Side-chain replacements in an antibody Fv directed at a Xenorhabdus DUF4431 protein

The starting design was an antibody Fv that sat across several loops and adjoining strands of a DUF4431 domain-containing protein from Xenorhabdus. All structures and binding outcomes were computational estimates, and none was measured.

Target sequence: MLKKIAVALFLVSATANATDLPYFKTVGVSGILSTVDGDDDGLPYSLKEMPVIKLDSPVNVIAPSSDDEDTETFTEIGVSTIQLAMDKDWMMEKFRQMKGQRARVMCGFYHSHTAHHVTPVVCDVANITTIN

Starting design: VH: EVQLVESGGGLVQPGGSLRLSCAASGYTNPYYDYHWVRQAPGKGLEWIGGIDPVRGKTIFSPKFKGRFTISADTSKNTAYLQMNSLRAEDTAVYYCAREFFRLVFDYWGQGTLVTVSS VL: DIQMTQSPSSLSASVGDRVTITCRASSSSSGSYYHWYQQKPGKAPKLLIYSTDNLQSGVPSRFSGSRSGTDFTLTISSLQPEDFATYYCQQDSLRTLTVTFGQGTKVEIK

Numbering ran sequentially along each chain. The heavy-chain loops met target Leu43 and Tyr45 and the segment from Thr114 to His116, while heavy-chain Arg102 formed salt bridges with target Asp87 and Asp124. The light-chain loops reached target Phe24, Glu72, Lys88, Tyr110, His113 and Asp124. Each variant was built from and compared with the best design so far, termed the reference.

(1) The heavy-chain Y31A variant looked like an improvement in the prediction and became the reference. In CDR-H1, Tyr31 had rested against target Tyr45 and made a backbone hydrogen bond to target His116. Alanine kept the bond without the ring contact, suggesting that the backbone mattered here and the bulk was dispensable.

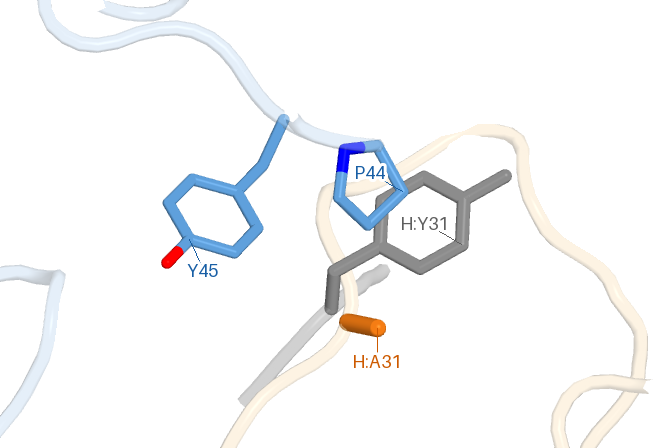
Heavy-chain Y31A beside target Pro44 and Tyr45, with the old side chain gray, the new one orange and target residues blue. The close-ups each come from a single predicted structure, whose polar contacts are dashed; only those that persist from model to model count as bonds in the text.

(2) The complex bearing heavy-chain A31R/Y32W was predicted to be about as tight as the reference, which was retained. Arg31 kept the backbone bond to target His116 and also lay against that residue, whereas Trp32 lost the His116 contact made by Tyr32. The gain and loss may have offset each other.

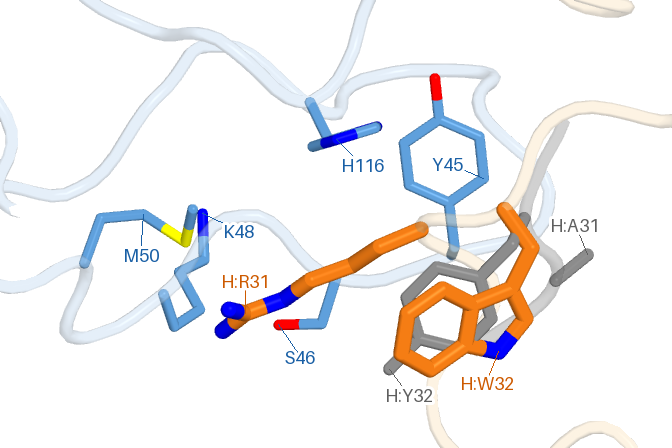
Heavy-chain A31R/Y32W near target Tyr45, Ser46 and His116, with the old binder laid onto the new pose.

(3) With heavy-chain P30I/D33Y, predicted binding fell sharply, and the pair was dropped. In CDR-H1, Pro30 had contacted target Tyr45, and Asp33 target Thr114. The variant could not be placed reliably. A large ring may have crowded the Thr114 loop, but the loss of the rigid proline could also have contributed.

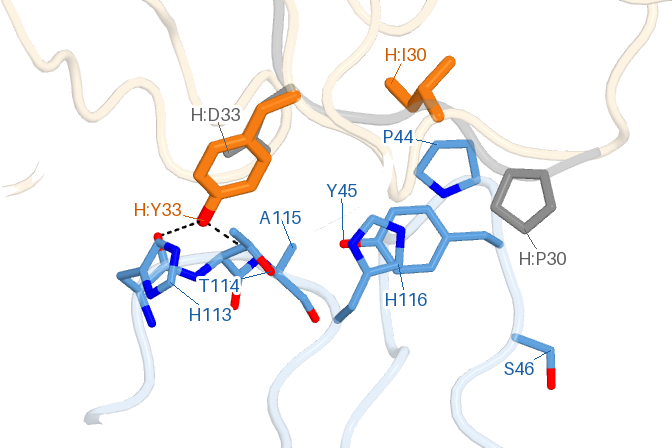
Heavy-chain P30I/D33Y with target Pro44 to Ser46 and His113 to His116.

(4) When light-chain S30R/Y50S was introduced, computed binding went down, and the reference stood. Ser30 in CDR-L1 had lain against target Phe24, while framework Tyr50 had only grazed target Asp87. No dependable pose emerged to show which replacement was responsible.

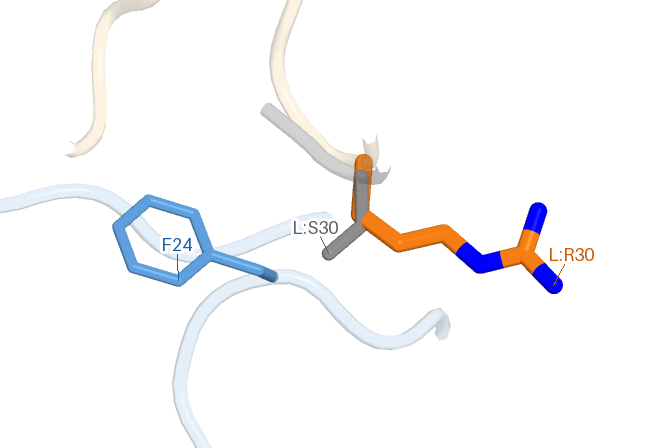
Light-chain S30R beside target Phe24, with the variant laid onto the earlier design's pose.

(5) Predicted affinity after light-chain D53Y stood about level with the reference, so Asp53 was kept. This CDR-L2 aspartate had formed a salt bridge with target Lys88, whereas tyrosine found no lasting partner. Heavy-chain Arg102 also lost its bridge to target Asp87, and light-chain Arg95 left target Pro64, while heavy-chain Asp52 gained contact with target Thr114. The Lys88 charge pair therefore appeared not to be essential.

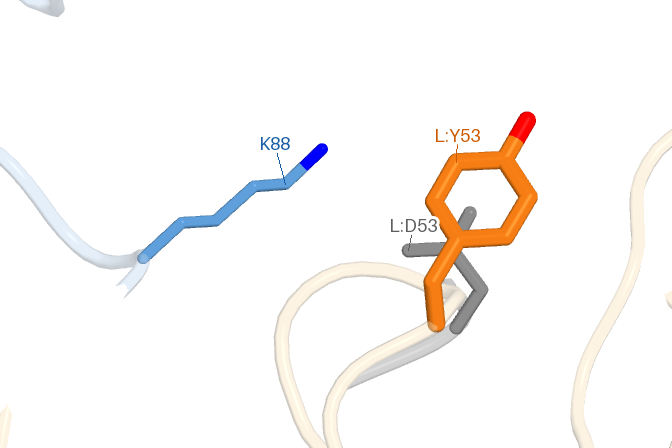
Light-chain D53Y beside target Lys88.

(6) Light-chain D53Q was predicted to be detrimental to binding and was not kept. Glutamine removed the charge that had paired with target Lys88, and the pose became uncertain. Because uncharged tyrosine had been tolerated, the missing salt bridge alone did not explain the result.

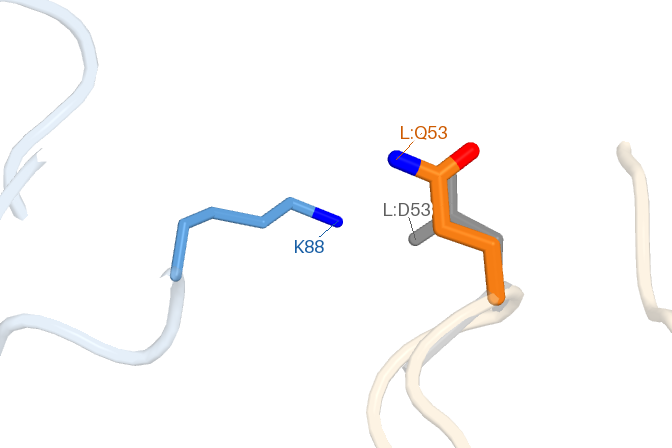
Light-chain D53Q beside target Lys88, with the variant laid onto the earlier design's pose.

(7) Heavy-chain Y32W/light-chain G31F looked like a step forward in the model, and both replacements entered the reference. In CDR-L1, Gly31 had scarcely reached target Phe24, but Phe31 packed against it and target Gly108. Heavy-chain Trp32 traded packing on target His116 for a glancing contact with Ala115. Heavy-chain Asp33 and Arg55 gained hydrogen bonds to the target backbone at Ala115 and His117, respectively, although heavy-chain Glu99 lost its bond to target His113. A ring plausibly suited the flat surface over a strand glycine, but neither replacement was tested alone.

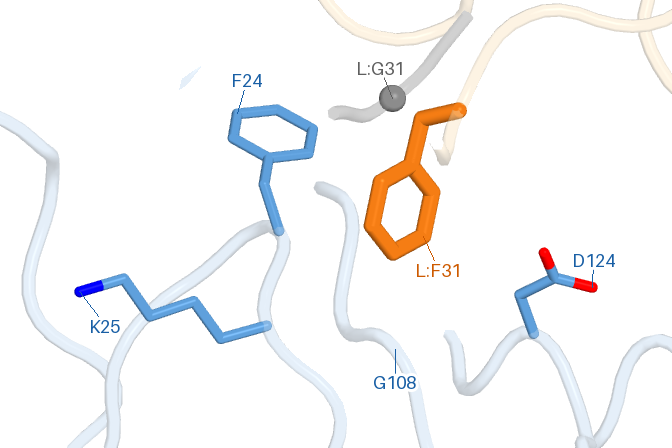
Light-chain G31F among target Phe24, Lys25, Gly108 and Asp124.

(8) The complex bearing the reversions heavy-chain A31Y/light-chain F31G was predicted to be looser than the reference and was set aside. Heavy-chain Ala31 had by now settled against target Tyr45 and His116, which the restored tyrosine only brushed. Light-chain Gly31 gave up the packing on target Phe24 and Gly108. The result was consistent with a small residue suiting the first site and a ring the second, without separating their effects.

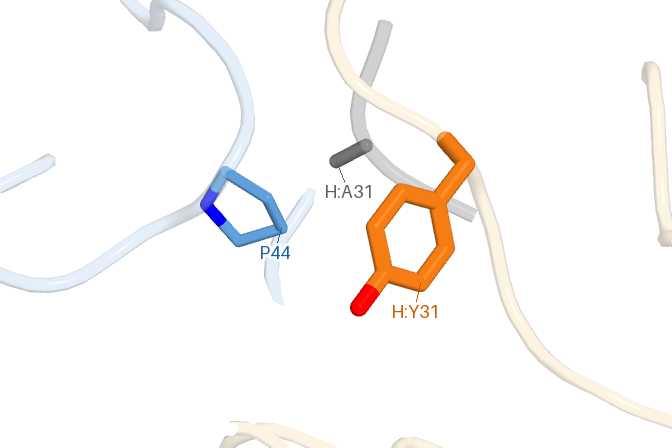
Heavy-chain A31Y near target Pro44, with the old binder laid onto the new pose.

(9) With light-chain L94T, modelled binding dropped steeply, and leucine stayed. Leu94 in CDR-L3 had packed against Tyr110 on a target strand, and the variant had no trustworthy pose. Threonine, being shorter and more polar, probably could not cover that aromatic surface.

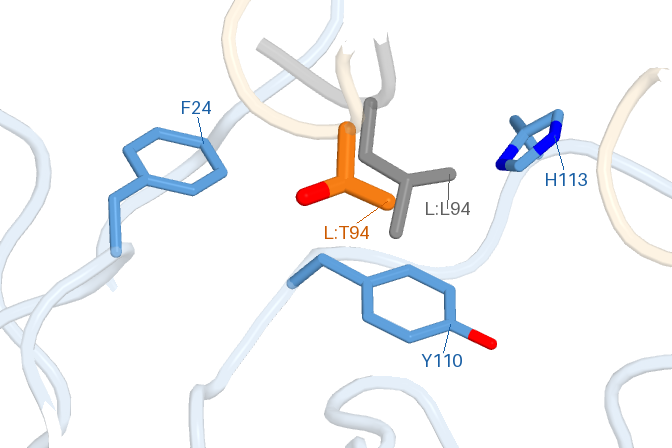
Light-chain L94T with target Phe24, Tyr110 and His113.

(10) Making light-chain Y33T/L94F lowered predicted binding greatly, leaving the reference unchanged. Tyr33 in CDR-L1 had touched and hydrogen-bonded to target Asp124, whereas Thr33 made no persistent contact. Phe94 still met target Tyr110 and added Phe24, but heavy-chain Asp33 lost its bond to target Ala115. Losing the tyrosine's reach was a plausible cause, although the larger ring at position 94 could not be excluded.

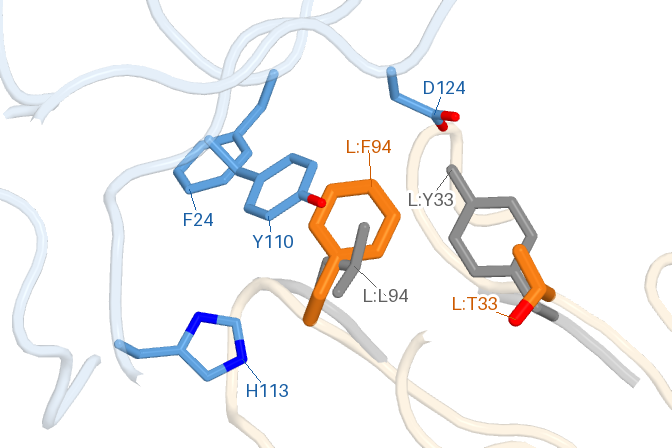
Light-chain Y33T/L94F with target Phe24, Tyr110, His113 and Asp124.

(11) Computed affinity after light-chain N54L stood below that of the reference, and the replacement was discarded. Asn54 in CDR-L2 had hydrogen-bonded to the backbone of target Asp87. Leucine lay against target Asp87 and Lys88 instead, and nonpolar contact with this charged loop apparently did not make up for the bond.

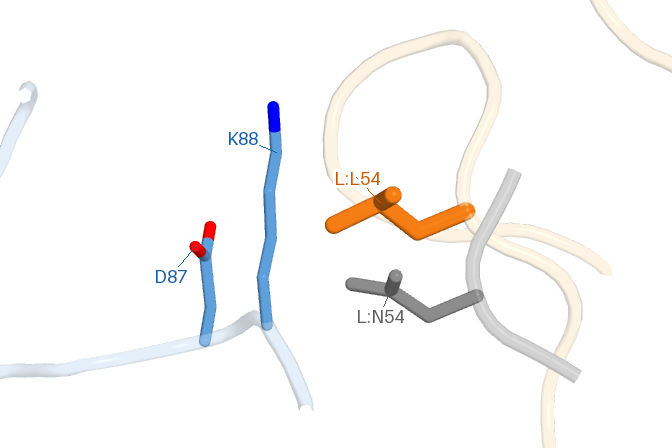
Light-chain N54L beside target Asp87 and Lys88.

(12) Heavy-chain P30D was predicted to be beneficial for binding and was carried forward. Both proline and aspartate only skimmed target Tyr45 and Ser46, while heavy-chain Val54 and Phe101 lost some packing. The contacts did not account for the gain, though releasing the proline's backbone constraint may have helped CDR-H1 settle.

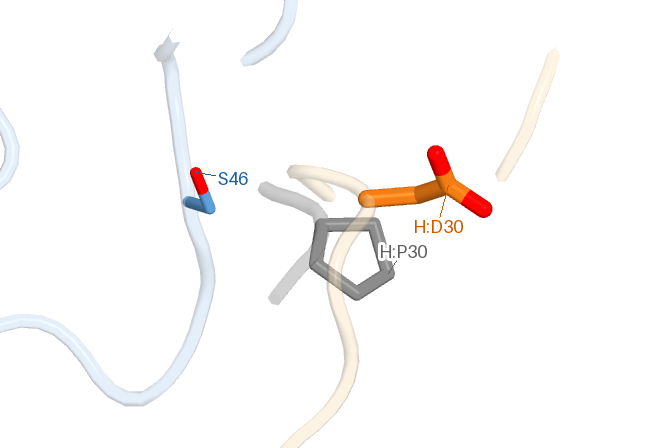
Heavy-chain P30D beside target Ser46.

(13) Heavy-chain D33Y/light-chain L94S looked like a large step backward in the prediction and was rejected. Heavy-chain Asp33 had contacted target Thr114 and bonded to the Ala115 backbone, and light-chain Leu94 had covered target Tyr110. No reliable pose remained. The result echoed variants 3 and 9, although D53Y was never examined alone.

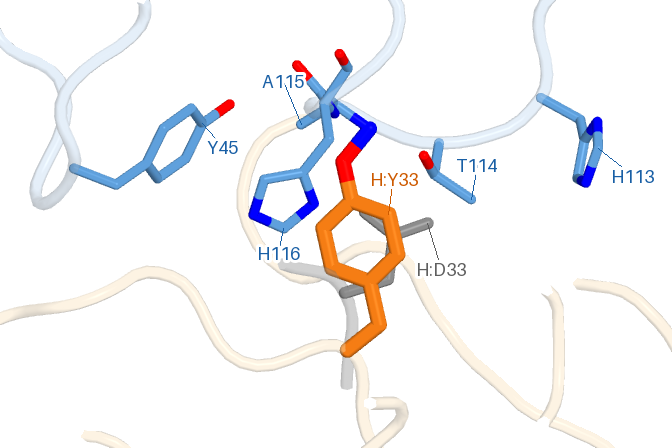
Heavy-chain D33Y with target Tyr45 and His113 to His116.

(14) The complex bearing heavy-chain T28S/D30Y was predicted to be tighter and became the reference. Thr28 had made a backbone-to-backbone hydrogen bond with target Pro44, and Ser28 extended this pairing to target Ser46. Tyr30, like aspartate, made only marginal contact. Heavy-chain Ala31 gained target Leu47, while heavy-chain Trp32 and Arg102 lost packing on target Tyr45 and Tyr110, respectively. Closer backbone pairing may have driven the gain, but either replacement could have produced it.

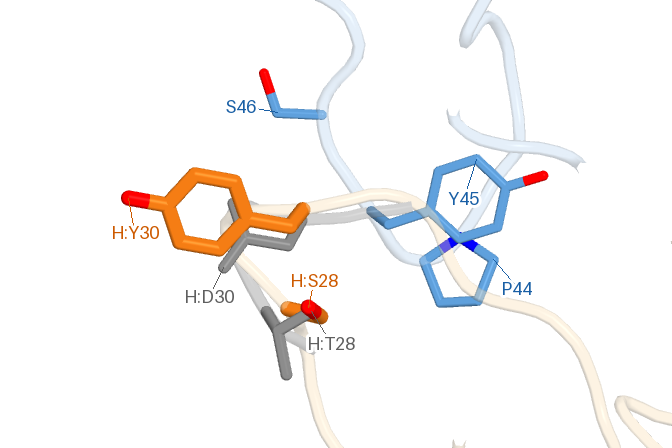
Heavy-chain T28S/D30Y along target Pro44, Tyr45 and Ser46.

(15) When heavy-chain D52T was made, expected binding went down, so aspartate was retained. Both residues at this CDR-H2 position lay against target Thr114 and Ala115, but threonine bonded to the target backbone at His113 rather than Ala115. The carboxylate may have been the better hydrogen-bond acceptor for this loop.

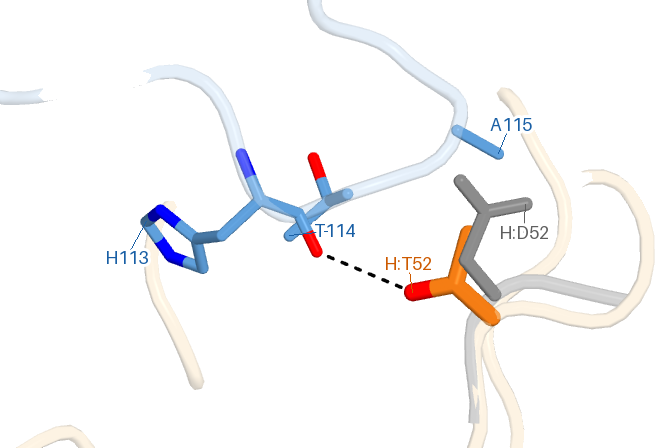
Heavy-chain D52T beside target His113, Thr114 and Ala115.

(16) Predicted affinity after heavy-chain D52Y/light-chain F31K stood far below that of the reference, and neither was adopted. Heavy-chain Tyr52 contacted target His113 and Thr114 but lacked the bond to Ala115. Light-chain Lys31 kept target Phe24 and formed a salt bridge with Asp124, but left Gly108. Heavy-chain Ser28 also lost its backbone pairing, suggesting a wider shift that the new charge pair could not offset.

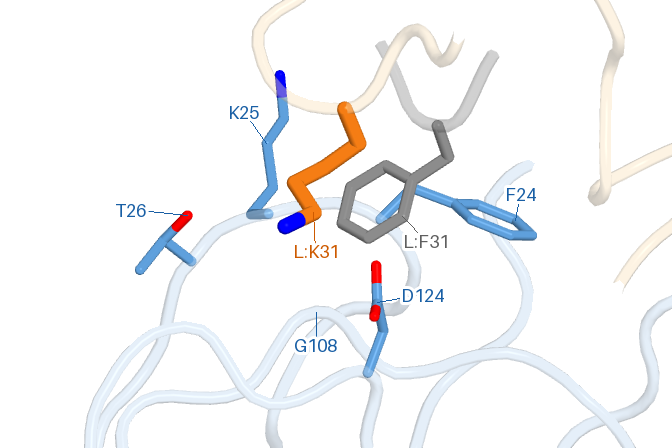
Light-chain F31K among target Phe24, Lys25, Thr26, Gly108 and Asp124.

The best design overall was variant 14, which was predicted to bind far better than the starting design. It carried heavy-chain T28S/P30Y/Y31A/Y32W and light-chain G31F, and its interface was modelled with confidence.

Final design: VH: EVQLVESGGGLVQPGGSLRLSCAASGYSNYAWDYHWVRQAPGKGLEWIGGIDPVRGKTIFSPKFKGRFTISADTSKNTAYLQMNSLRAEDTAVYYCAREFFRLVFDYWGQGTLVTVSS VL: DIQMTQSPSSLSASVGDRVTITCRASSSSSFSYYHWYQQKPGKAPKLLIYSTDNLQSGVPSRFSGSRSGTDFTLTISSLQPEDFATYYCQQDSLRTLTVTFGQGTKVEIK

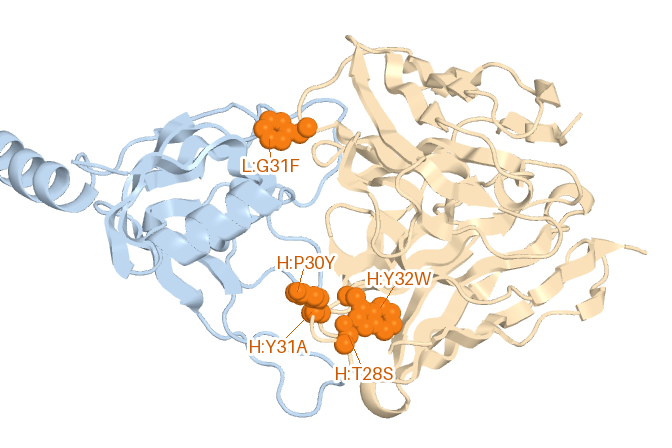
The final complex, with the target pale blue, the binder pale orange and side chains that differ from the start shown as orange spheres.

Taken together, the predictions favored a CDR-H1 lying close along target Pro44 to Leu47, with a small alanine at heavy-chain position 31, backbone pairing at position 28 and no proline at position 30. At target Thr114 and Ala115, they favored the short, hydrogen-bonding heavy-chain Asp33 and Asp52. Heavy-chain Arg102 paired with target Asp87 and Asp124, although it was never varied.

On the light-chain side, the favored designs had hydrophobic Leu94 against target Tyr110 and aromatic Phe31 over target Phe24 and Gly108. They also kept light-chain Tyr33 and Asn54 as hydrogen-bond partners for target Asp124 and the Asp87 backbone. The predictions argued against a small polar residue at light-chain position 94, light-chain D53Q or N54L, and heavy-chain D52T. Tyrosine at heavy-chain position 33 or 52 and threonine at light-chain position 33 also appeared best avoided, though that evidence came only from paired replacements.